The starting design is a nanobody modelled against actin-depolymerizing factor 3 from flowering plants.

Target: MANAASGMAVHDDCKLKFMELKTKRTHRFIIYKIEELQKQVIVEKIGEPGQTHEDLAASLPADECRYAIFDFDFVSSEGVPRSRIFFVAWSPDTARVRSKMIYASSKDRFKRELDGIQVELQATDPTEMDLDVFKSRAN

Starting binder: EVQLVESGGGLVQPGRSLTLSCAASGFTIDGNRMGWYRQAPGKQRELVAAIRSAYIFYADSVKGRFTISRDNAKNSIYLQMNSLRPEDTALYYCAAVIGIIDDKLYWGQGTQVTVSS

Here is the predicted structure of the unmutated complex.
């Protein structure tokens, strides 16, 4: 396992679960957490295929940072059923400054491990996770 | 070769029900986006319902009356149409979007549904 310039390793499950979501569509979302003591990113939670953006938002702690992958299904403005794989950087204003800095500096290296991300969403509060936000960014 | 074959269309009276079927070949429907479109005379083709895994979409005009479903073992999708109205009269097409990133849309030949007294 290669270490990033920030010193945060990526646990093998992170890529494994992302590939399952991408190729098998078995996970609606994946929540990732940085374990600061172990200097690694891990899989914290897996969303079931029937869950929604509301379940994703409910799975994010109000005062801690996380990364997430979300397989968002929608119908385009042209009437075509589509999906987009979102990378969500959850960085609430109430999170510790050190945690926000660690997540910000680790983000690009972590994203490189997850080939096939189509849209990036930065969110600091739950209103930035509303359905309309996902729809507007997906088109 | 990708093929989508619709069946189950016909002439029915308002308020009655029909079930449309679509048999897919050349790909497995599991994991792919499947849907039903319809085109009334003089109108643009419109999406009626779509399904992928547990995700289901319905157009507002058919919510509560139509139900899309799938049977992966038969590689088929269905459209149960209840409480049919004259404005549901259209040529109904099965459609597929295959793959994760590719947005290419494949079409069936269509099956006619006519709702009239």
């Amino acid at each position: 396992m290669a270490n990033a310039a920030s010193g945060m390793a990526v646990h093998d499950d992170c890529k494994l679960k992302f590939m399952e979501l991408k190729t098998k569509r078995t996970h609606r979302f994946i929540i990732y957490k940085i374990e600061e003591l172990q200097k690694q990113v891990i899989v914290e939670k897996i969303g079931e295929p029937g869950q929604t953006h509301e379940d994703l938002a409910a799975s994010l702690p109000a005062d801690e940072c996380r990364y997430a992958i979300f397989d968002f299904d929608f119908v385009s403005s042209e009437g075509v059923p589509r999906s987009r794989i979102f990378f969500v950087a959850w960085s609430p204003d109430t999170a510790r400054v050190r945690s926000k800095m660690i997540y910000a500096s680790s983000k690009d290296r972590f994203k490189r491990e997850l080939d096939g991300i189509q849209v990036e969403l930065q969110a600091t509060d739950p209103t930035e996770m509303d359905l309309d936000v996902f729809k507007s960014r997906a088109n | 070769e990708v093929q989508l074959v619709e069946s189950g269309g016909g002439l029915v009276q308002p308020g009655r029900s029909l079930t449309l079927s679509c048999a897919a070949s050349g790909f497995t429907i599991d994991g792919n986006r499947m849907g039903w479109y319809r085109q009334a005379p003089g109108k643009q083709r419109e999406l009626v319902a779509a399904i992928r895994s547990a995700y289901i979409f319905y157009a507002d005009s058919v919510k509560g009356r139509f139900t899309i479903s799938r049977d992966n073992a038969k590689n088929s999708i269905y459209l149960q149409m209840n409480s049919l109205r004259p404005e549901d009269t259209a040529l109904y097409y099965c459609a597929a979007v295959i793959g994760i990133i590719d947005d290419k849309l494949y079409w069936g030949q269509g099956t006619q549904v006519t709702v009239s007294s």

The binder lies across the target's strands. Its Arg33 and Ala50 rest on target Pro81, while its Leu47 and Phe57 cover target Val75. Binder Arg52 forms salt bridges with target Asp71 and Asp73, and binder Asp103 with target Arg82 and Arg84.

Every structure and binding verdict here comes from computation, not experiment. All swaps are in the binder, and each mutant is compared with the parent sequence, the best design so far.

## Mutant 1

Problem: Arg33 in CDR1 touches target Pro81 and Arg82, hydrogen-bonding to the proline's backbone. Ser53 in CDR2 grazes target Arg25 and Pro49. Does swapping Arg33 to Phe and Ser53 to Ile improve binding?

Solution: Yes, predicted binding rises sharply, and this becomes the parent sequence. Phe33 lies against target Asp73, Pro81 and Arg82, and Ile53 against Arg25. Added packing and less positive charge beside Arg82 may both help.

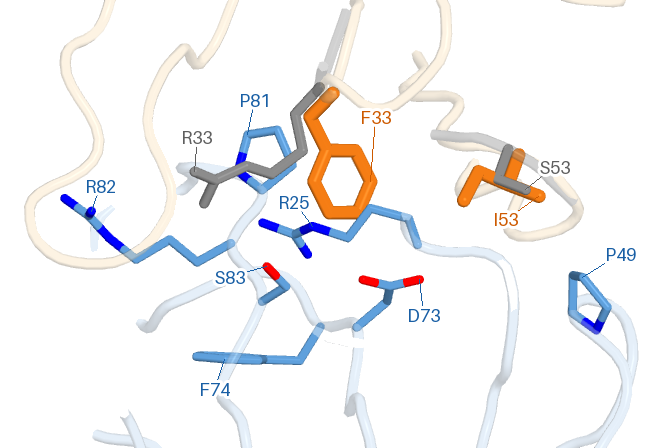
Arg33 to Phe and Ser53 to Ile, with old side chains gray, new ones orange, and target residues including Arg25 and Pro81 blue. The close-ups each come from a single predicted structure, whose polar contacts are dashed; some don't hold up in repeat predictions, and the text doesn't count them.

## Mutant 2

Problem: Phe33 covers target Asp73, Pro81 and Arg82, and Phe57 in CDR2 covers target Val75. Would Phe33 to Val with Phe57 to Val loosen the grip?

Solution: Yes, the predicted grip loosens greatly. No reliable pose emerges, perhaps because valines cannot fill the space of two rings.

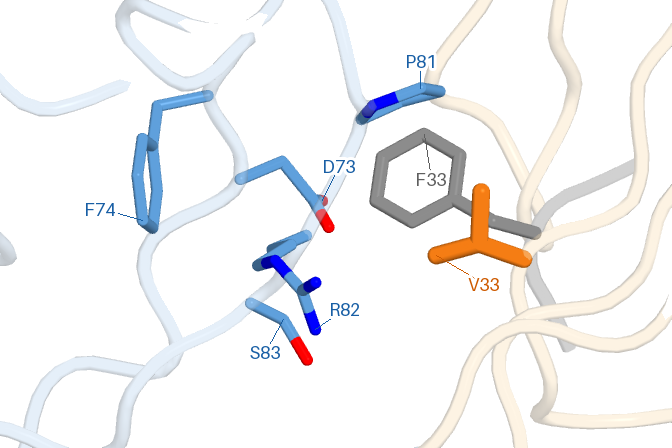
Phe33 to Val, near target Asp73 and Pro81.

## Mutant 3

Problem: In CDR3, Val97 touches target Pro81, while Gly99 has no lasting contact. Are Val97 to Tyr and Gly99 to Ile bad news?

Solution: Yes, predicted binding falls. Tyr97 meets target Arg82 instead, and Ile99 reaches target Arg25, which binder Ile53 releases. The new contacts may simply displace better ones.

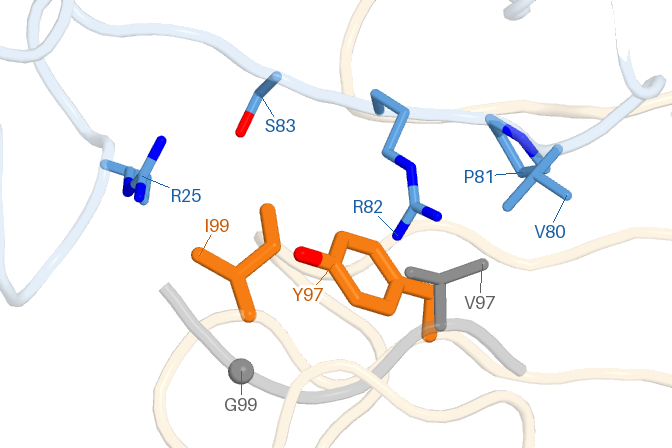
Val97 to Tyr and Gly99 to Ile, near target Arg25 and Arg82.

## Mutant 4

Problem: In CDR2, Tyr55 rests on target Asp73 and Phe57 on target Val75. Do Tyr55 to Arg and Phe57 to Met strengthen binding?

Solution: No, the mutant is predicted to bind worse. Both contacts persist, but Arg55 approaches target Arg28. Charge repulsion or the lost rings could be responsible.

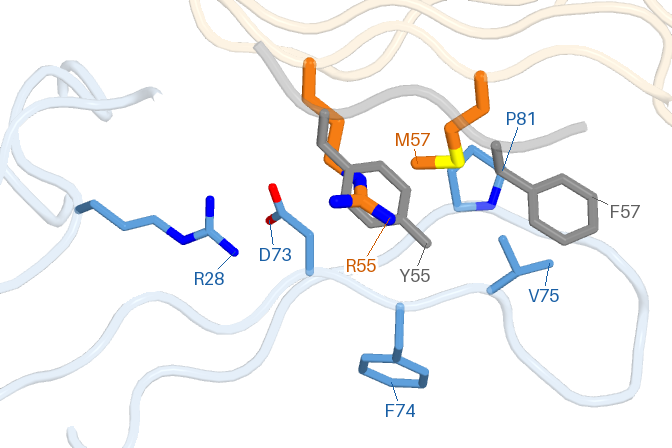
Tyr55 to Arg and Phe57 to Met, near target Arg28 and Val75.

## Mutant 5

Problem: Tyr55 touches target Asp73, and Ile100 in CDR3 touches target Lys22. Would Tyr55 to His with Ile100 to Asp cost grip?

Solution: Yes, the modelled grip loosens. His55 hydrogen-bonds to target Asp73 and the Arg25 backbone, but Asp100 finds no steady partner and binder Arg52 loses its bridge to target Asp71. The losses apparently outweigh the gains.

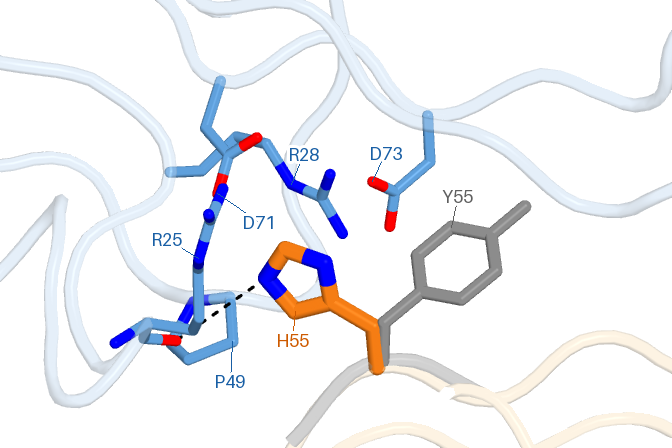
Tyr55 to His near target Arg25 and Asp73, with the old binder overlaid on the new pose.

## Mutant 6

Problem: Ala50 in CDR2 sits on target Pro81, and Leu105 in CDR3 brushes target Val80. Do Ala50 to Leu and Leu105 to Phe spell trouble?

Solution: Yes, predicted binding drops steeply. Leu50 still meets target Pro81, and Phe105 covers Val80 and Pro81. The contacts do not explain the drop, though crowding is possible.

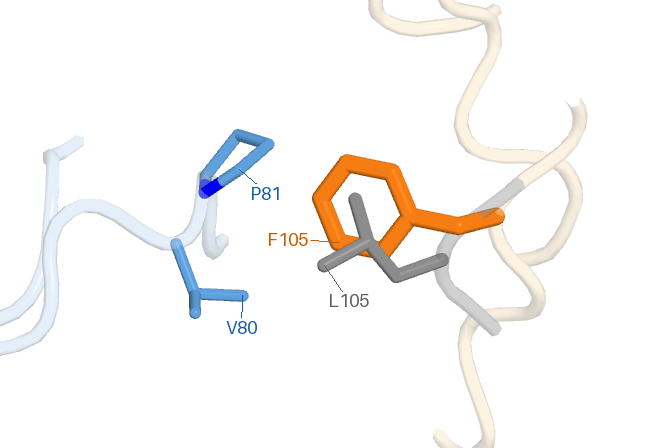
Leu105 to Phe, near target Val80 and Pro81.

## Mutant 7

Problem: Tyr55 leans on target Asp73, and Ile100 on target Lys22. Do Tyr55 to His and Ile100 to Trp make a better binder?

Solution: No, predicted binding is far worse. His55 hydrogen-bonds to target Arg28 and Asp73, while Trp100 spans target Lys22 and Arg25. These added contacts leave the decline unexplained.

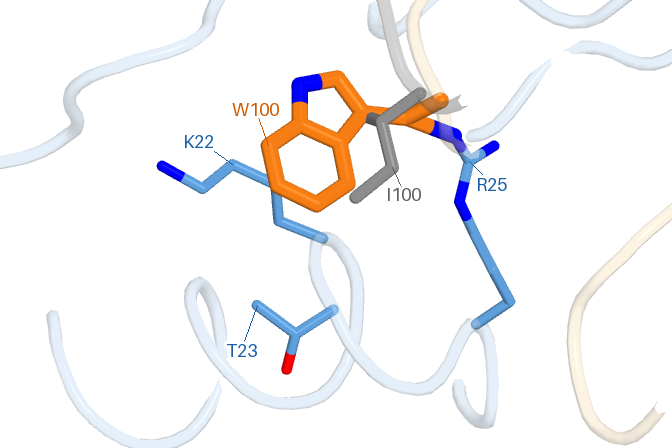
Ile100 to Trp, near target Lys22 and Arg25.

## Mutant 8

Problem: Ala50 meets target Pro81, and Tyr55 meets target Asp73. Would the grip slip with Ala50 to Val and Tyr55 to His?

Solution: Yes, the computed grip weakens greatly. Val50 keeps target Pro81 and His55 bonds to target Arg28 and Asp73, but binder Leu47 leaves target Val75. Together with mutant 6, this suggests little room at position 50.

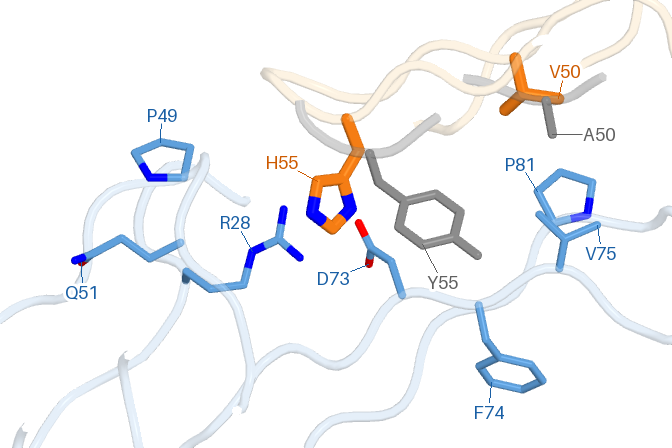
Ala50 to Val and Tyr55 to His, near target Asp73 and Pro81.

## Mutant 9

Problem: In CDR3, Ile101 skims target Gln118, and Asp103 pairs with target Arg82 and Arg84. Are Ile101 to Phe and Asp103 to Pro bad news?

Solution: No, the prediction is neither good nor bad, and the parent sequence stays. Phe101 contacts target Gly116 and Gln118, and Pro103 contacts target Arg82. New packing may offset the lost salt bridges.

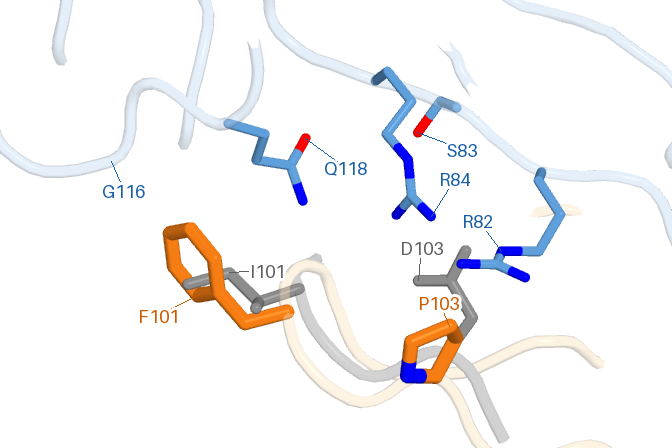
Ile101 to Phe and Asp103 to Pro, near target Arg82 and Gln118.

## Mutant 10

Problem: Phe33 lies against target Asp73, Pro81 and Arg82, while Ile101 just reaches target Gln118. Do Phe33 to Tyr and Ile101 to Leu help?

Solution: No, predicted binding is much worse, with no dependable pose. Burying tyrosine's hydroxyl might be costly, but neither swap is tested alone.

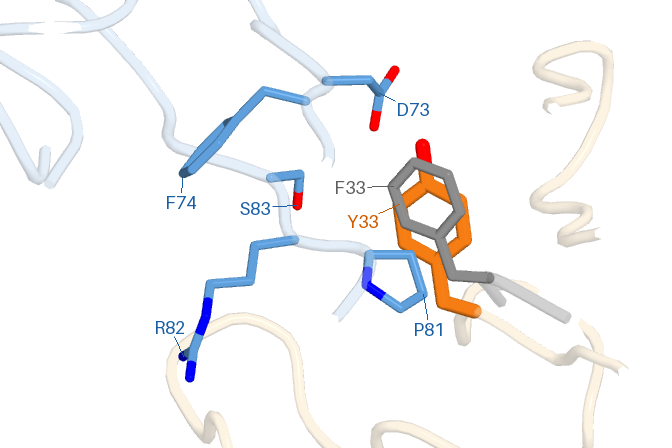
Phe33 to Tyr, near target Asp73 and Pro81.

## Mutant 11

Problem: Phe33 covers target Pro81, and Arg52 in CDR2 bridges to target Asp71 and Asp73. Would Phe33 to Trp with Arg52 to Tyr weaken the hold?

Solution: Yes, the predicted hold weakens drastically, and the binder cannot be placed with confidence. Losing the charge that pairs with the aspartates is a plausible cause.

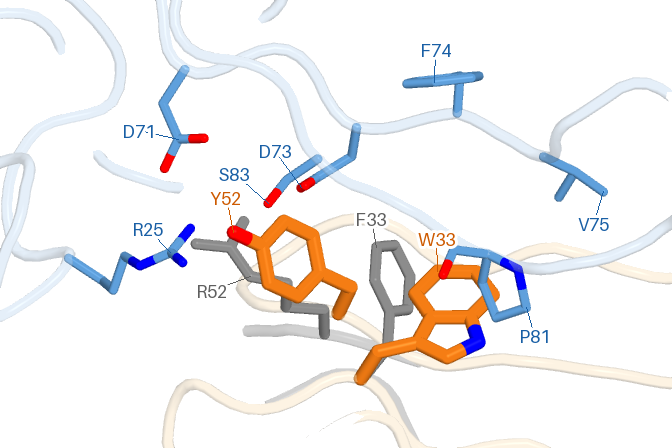
Phe33 to Trp and Arg52 to Tyr, overlaid on the earlier pose near target Asp73 and Pro81.

## Mutant 12

Problem: Arg52 pairs with those aspartates but also sits near target Arg25 and Arg28. Ile100 touches target Lys22. Are Arg52 to Glu and Ile100 to Thr harmful?

Solution: Yes, predicted binding suffers badly, and no trustworthy pose results. The aspartates probably repel glutamate despite the neighbouring arginines.

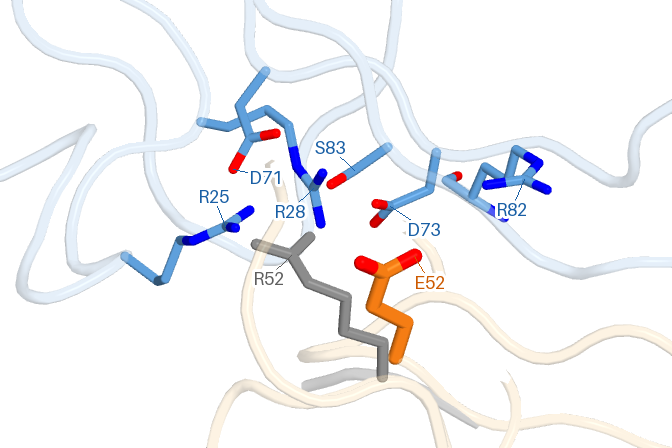
Arg52 to Glu, overlaid on the earlier pose near target Asp71 and Asp73.

## Mutant 13

Problem: Phe33 and Tyr55 both touch target Asp73. Do Phe33 to Trp and Tyr55 to Thr raise binding?

Solution: No, predicted binding stays about level, so neither is kept. Trp33 adds a hydrogen bond to the target's Arg82 backbone, and Thr55 bonds to target Arg28 and Asp73. The swaps may both be neutral, or may cancel.

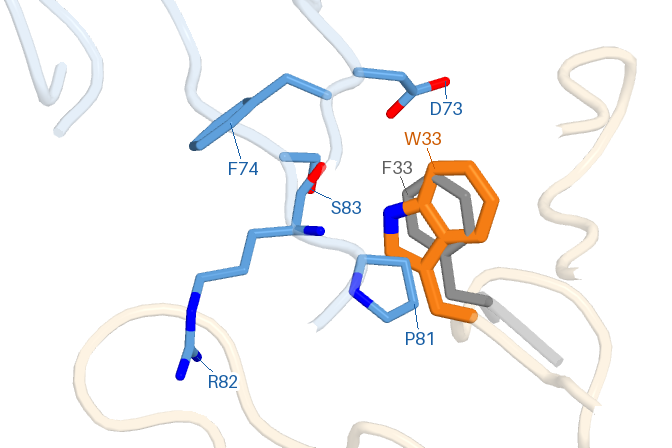
Phe33 to Trp, near target Pro81 and Arg82.

## Mutant 14

Problem: Ile53 rests against target Arg25, and Phe57 against target Val75. Would Ile53 to Glu with Phe57 to Tyr lose grip?

Solution: Yes, a looser grip is expected. Both contacts remain, but Glu53 gains no salt bridge with Arg25. These spots may prefer nonpolar side chains.

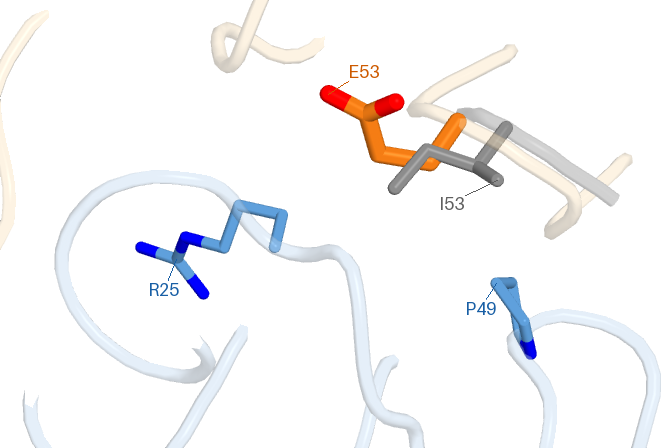
Ile53 to Glu, near target Arg25 and Pro49.

## Mutant 15

Problem: Gly31 in CDR1 grazes target Arg25, and Tyr55 rests on target Asp73. Are Gly31 to Lys and Tyr55 to Thr bad news?

Solution: No, they are good news for predicted binding, and both enter the parent sequence. Lys31 hydrogen-bonds to the target's Thr23 backbone, and Thr55 to target Arg28 and Asp73. Binder Phe57 spreads onto target Asp73 and Phe74, perhaps given room by the smaller threonine, though either swap could supply the gain.

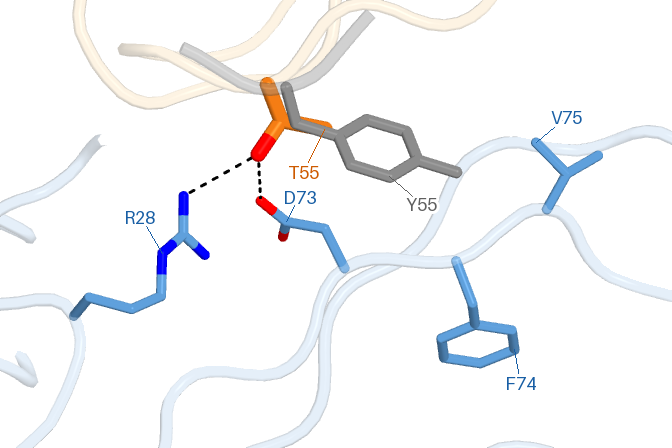
Tyr55 to Thr, near target Arg28 and Asp73.

## Mutant 16

Problem: Arg52 bridges to target Asp71 and Asp73, and Asp103 to target Arg82 and Arg84. Do Arg52 to Lys and Asp103 to Gln improve binding?

Solution: Yes, predicted binding goes up, and both are carried forward. Lys52 keeps the Asp73 bridge, bonds to target Ser83 and clears target Arg28. Gln103 bonds through its own backbone to target Arg82 and also to Ser83's backbone, while binder Ile100 settles against target Lys22 and Thr23. Reduced repulsion and new hydrogen bonds may repay the lost bridges.

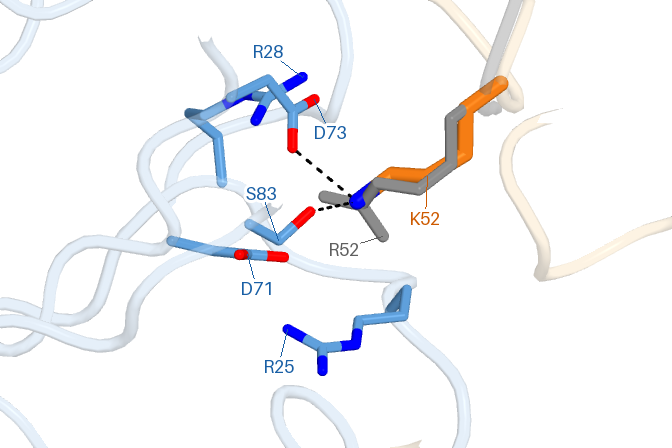
Arg52 to Lys, near target Asp73 and Ser83.

## Mutant 17

Problem: Phe33 covers target Asp73, Pro81 and Arg82, and Ala54 in CDR2 touches target Pro49. Would Phe33 to Trp with Ala54 to Val loosen the grip?

Solution: Yes, the predicted grip loosens. Trp33 bonds to the target's Arg82 backbone and Val54 keeps Pro49, but binder Thr55 and Phe57 lose their packing against target Asp73, and binder Ile53 leaves Pro49. Extra bulk may nudge CDR2 aside.

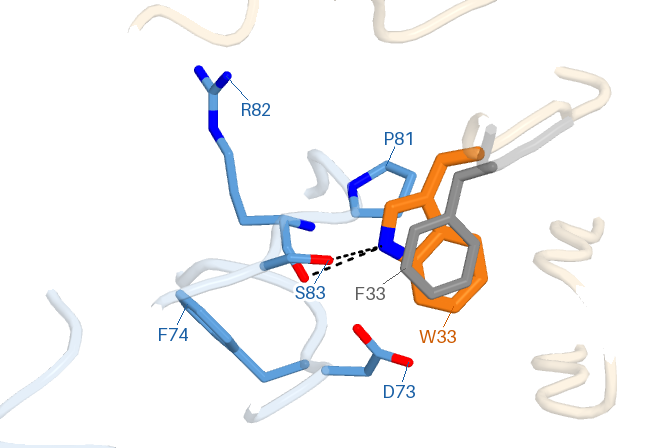
Phe33 to Trp, near target Asp73 and Arg82.

## What the target wants

Mutant 16 is the best overall, predicted to bind far better than the start. It carries Lys31, Phe33, Lys52, Ile53, Thr55 and Gln103.

Final binder: EVQLVESGGGLVQPGRSLTLSCAASGFTIDKNFMGWYRQAPGKQRELVAAIKIATIFYADSVKGRFTISRDNAKNSIYLQMNSLRPEDTALYYCAAVIGIIDQKLYWGQGTQVTVSS

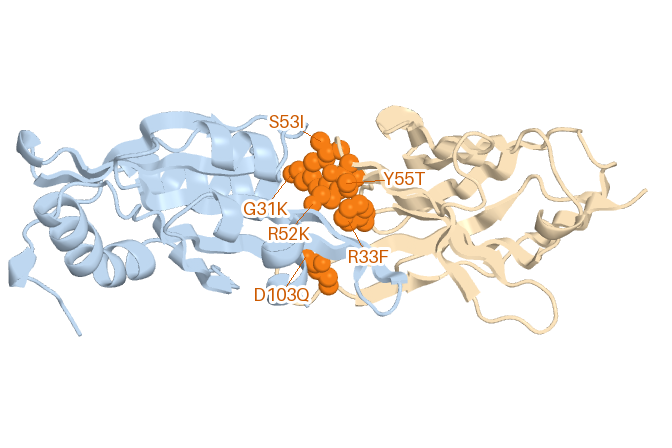
The final complex, with target pale blue, binder pale orange, and side chains changed from the start as orange spheres.

Because the swaps come in pairs, preferences at single positions are inferences. The predictions favor nonpolar cover over target Val75 and Pro81, supplied by binder Phe33, Phe57, Leu47, Val97 and a small Ala50. Around target Asp73, they favor a positive binder residue at 52 and a small hydrogen-bonding one at 55. At the edges, binder Lys31, Ile53 and Ile100 suit the target's stretch from Lys22 to Arg25, and a neutral, polar Gln103 suits target Arg82 and Ser83.

The predictions discourage enlarging binder position 50, shrinking both phenylalanines, or placing acids at 52, 53 or 100. Mutants carrying Tyr33, His55 or Arg55 all fare worse, and none with Trp33 comes out ahead. Fit appears to matter more here than added bulk or extra contacts.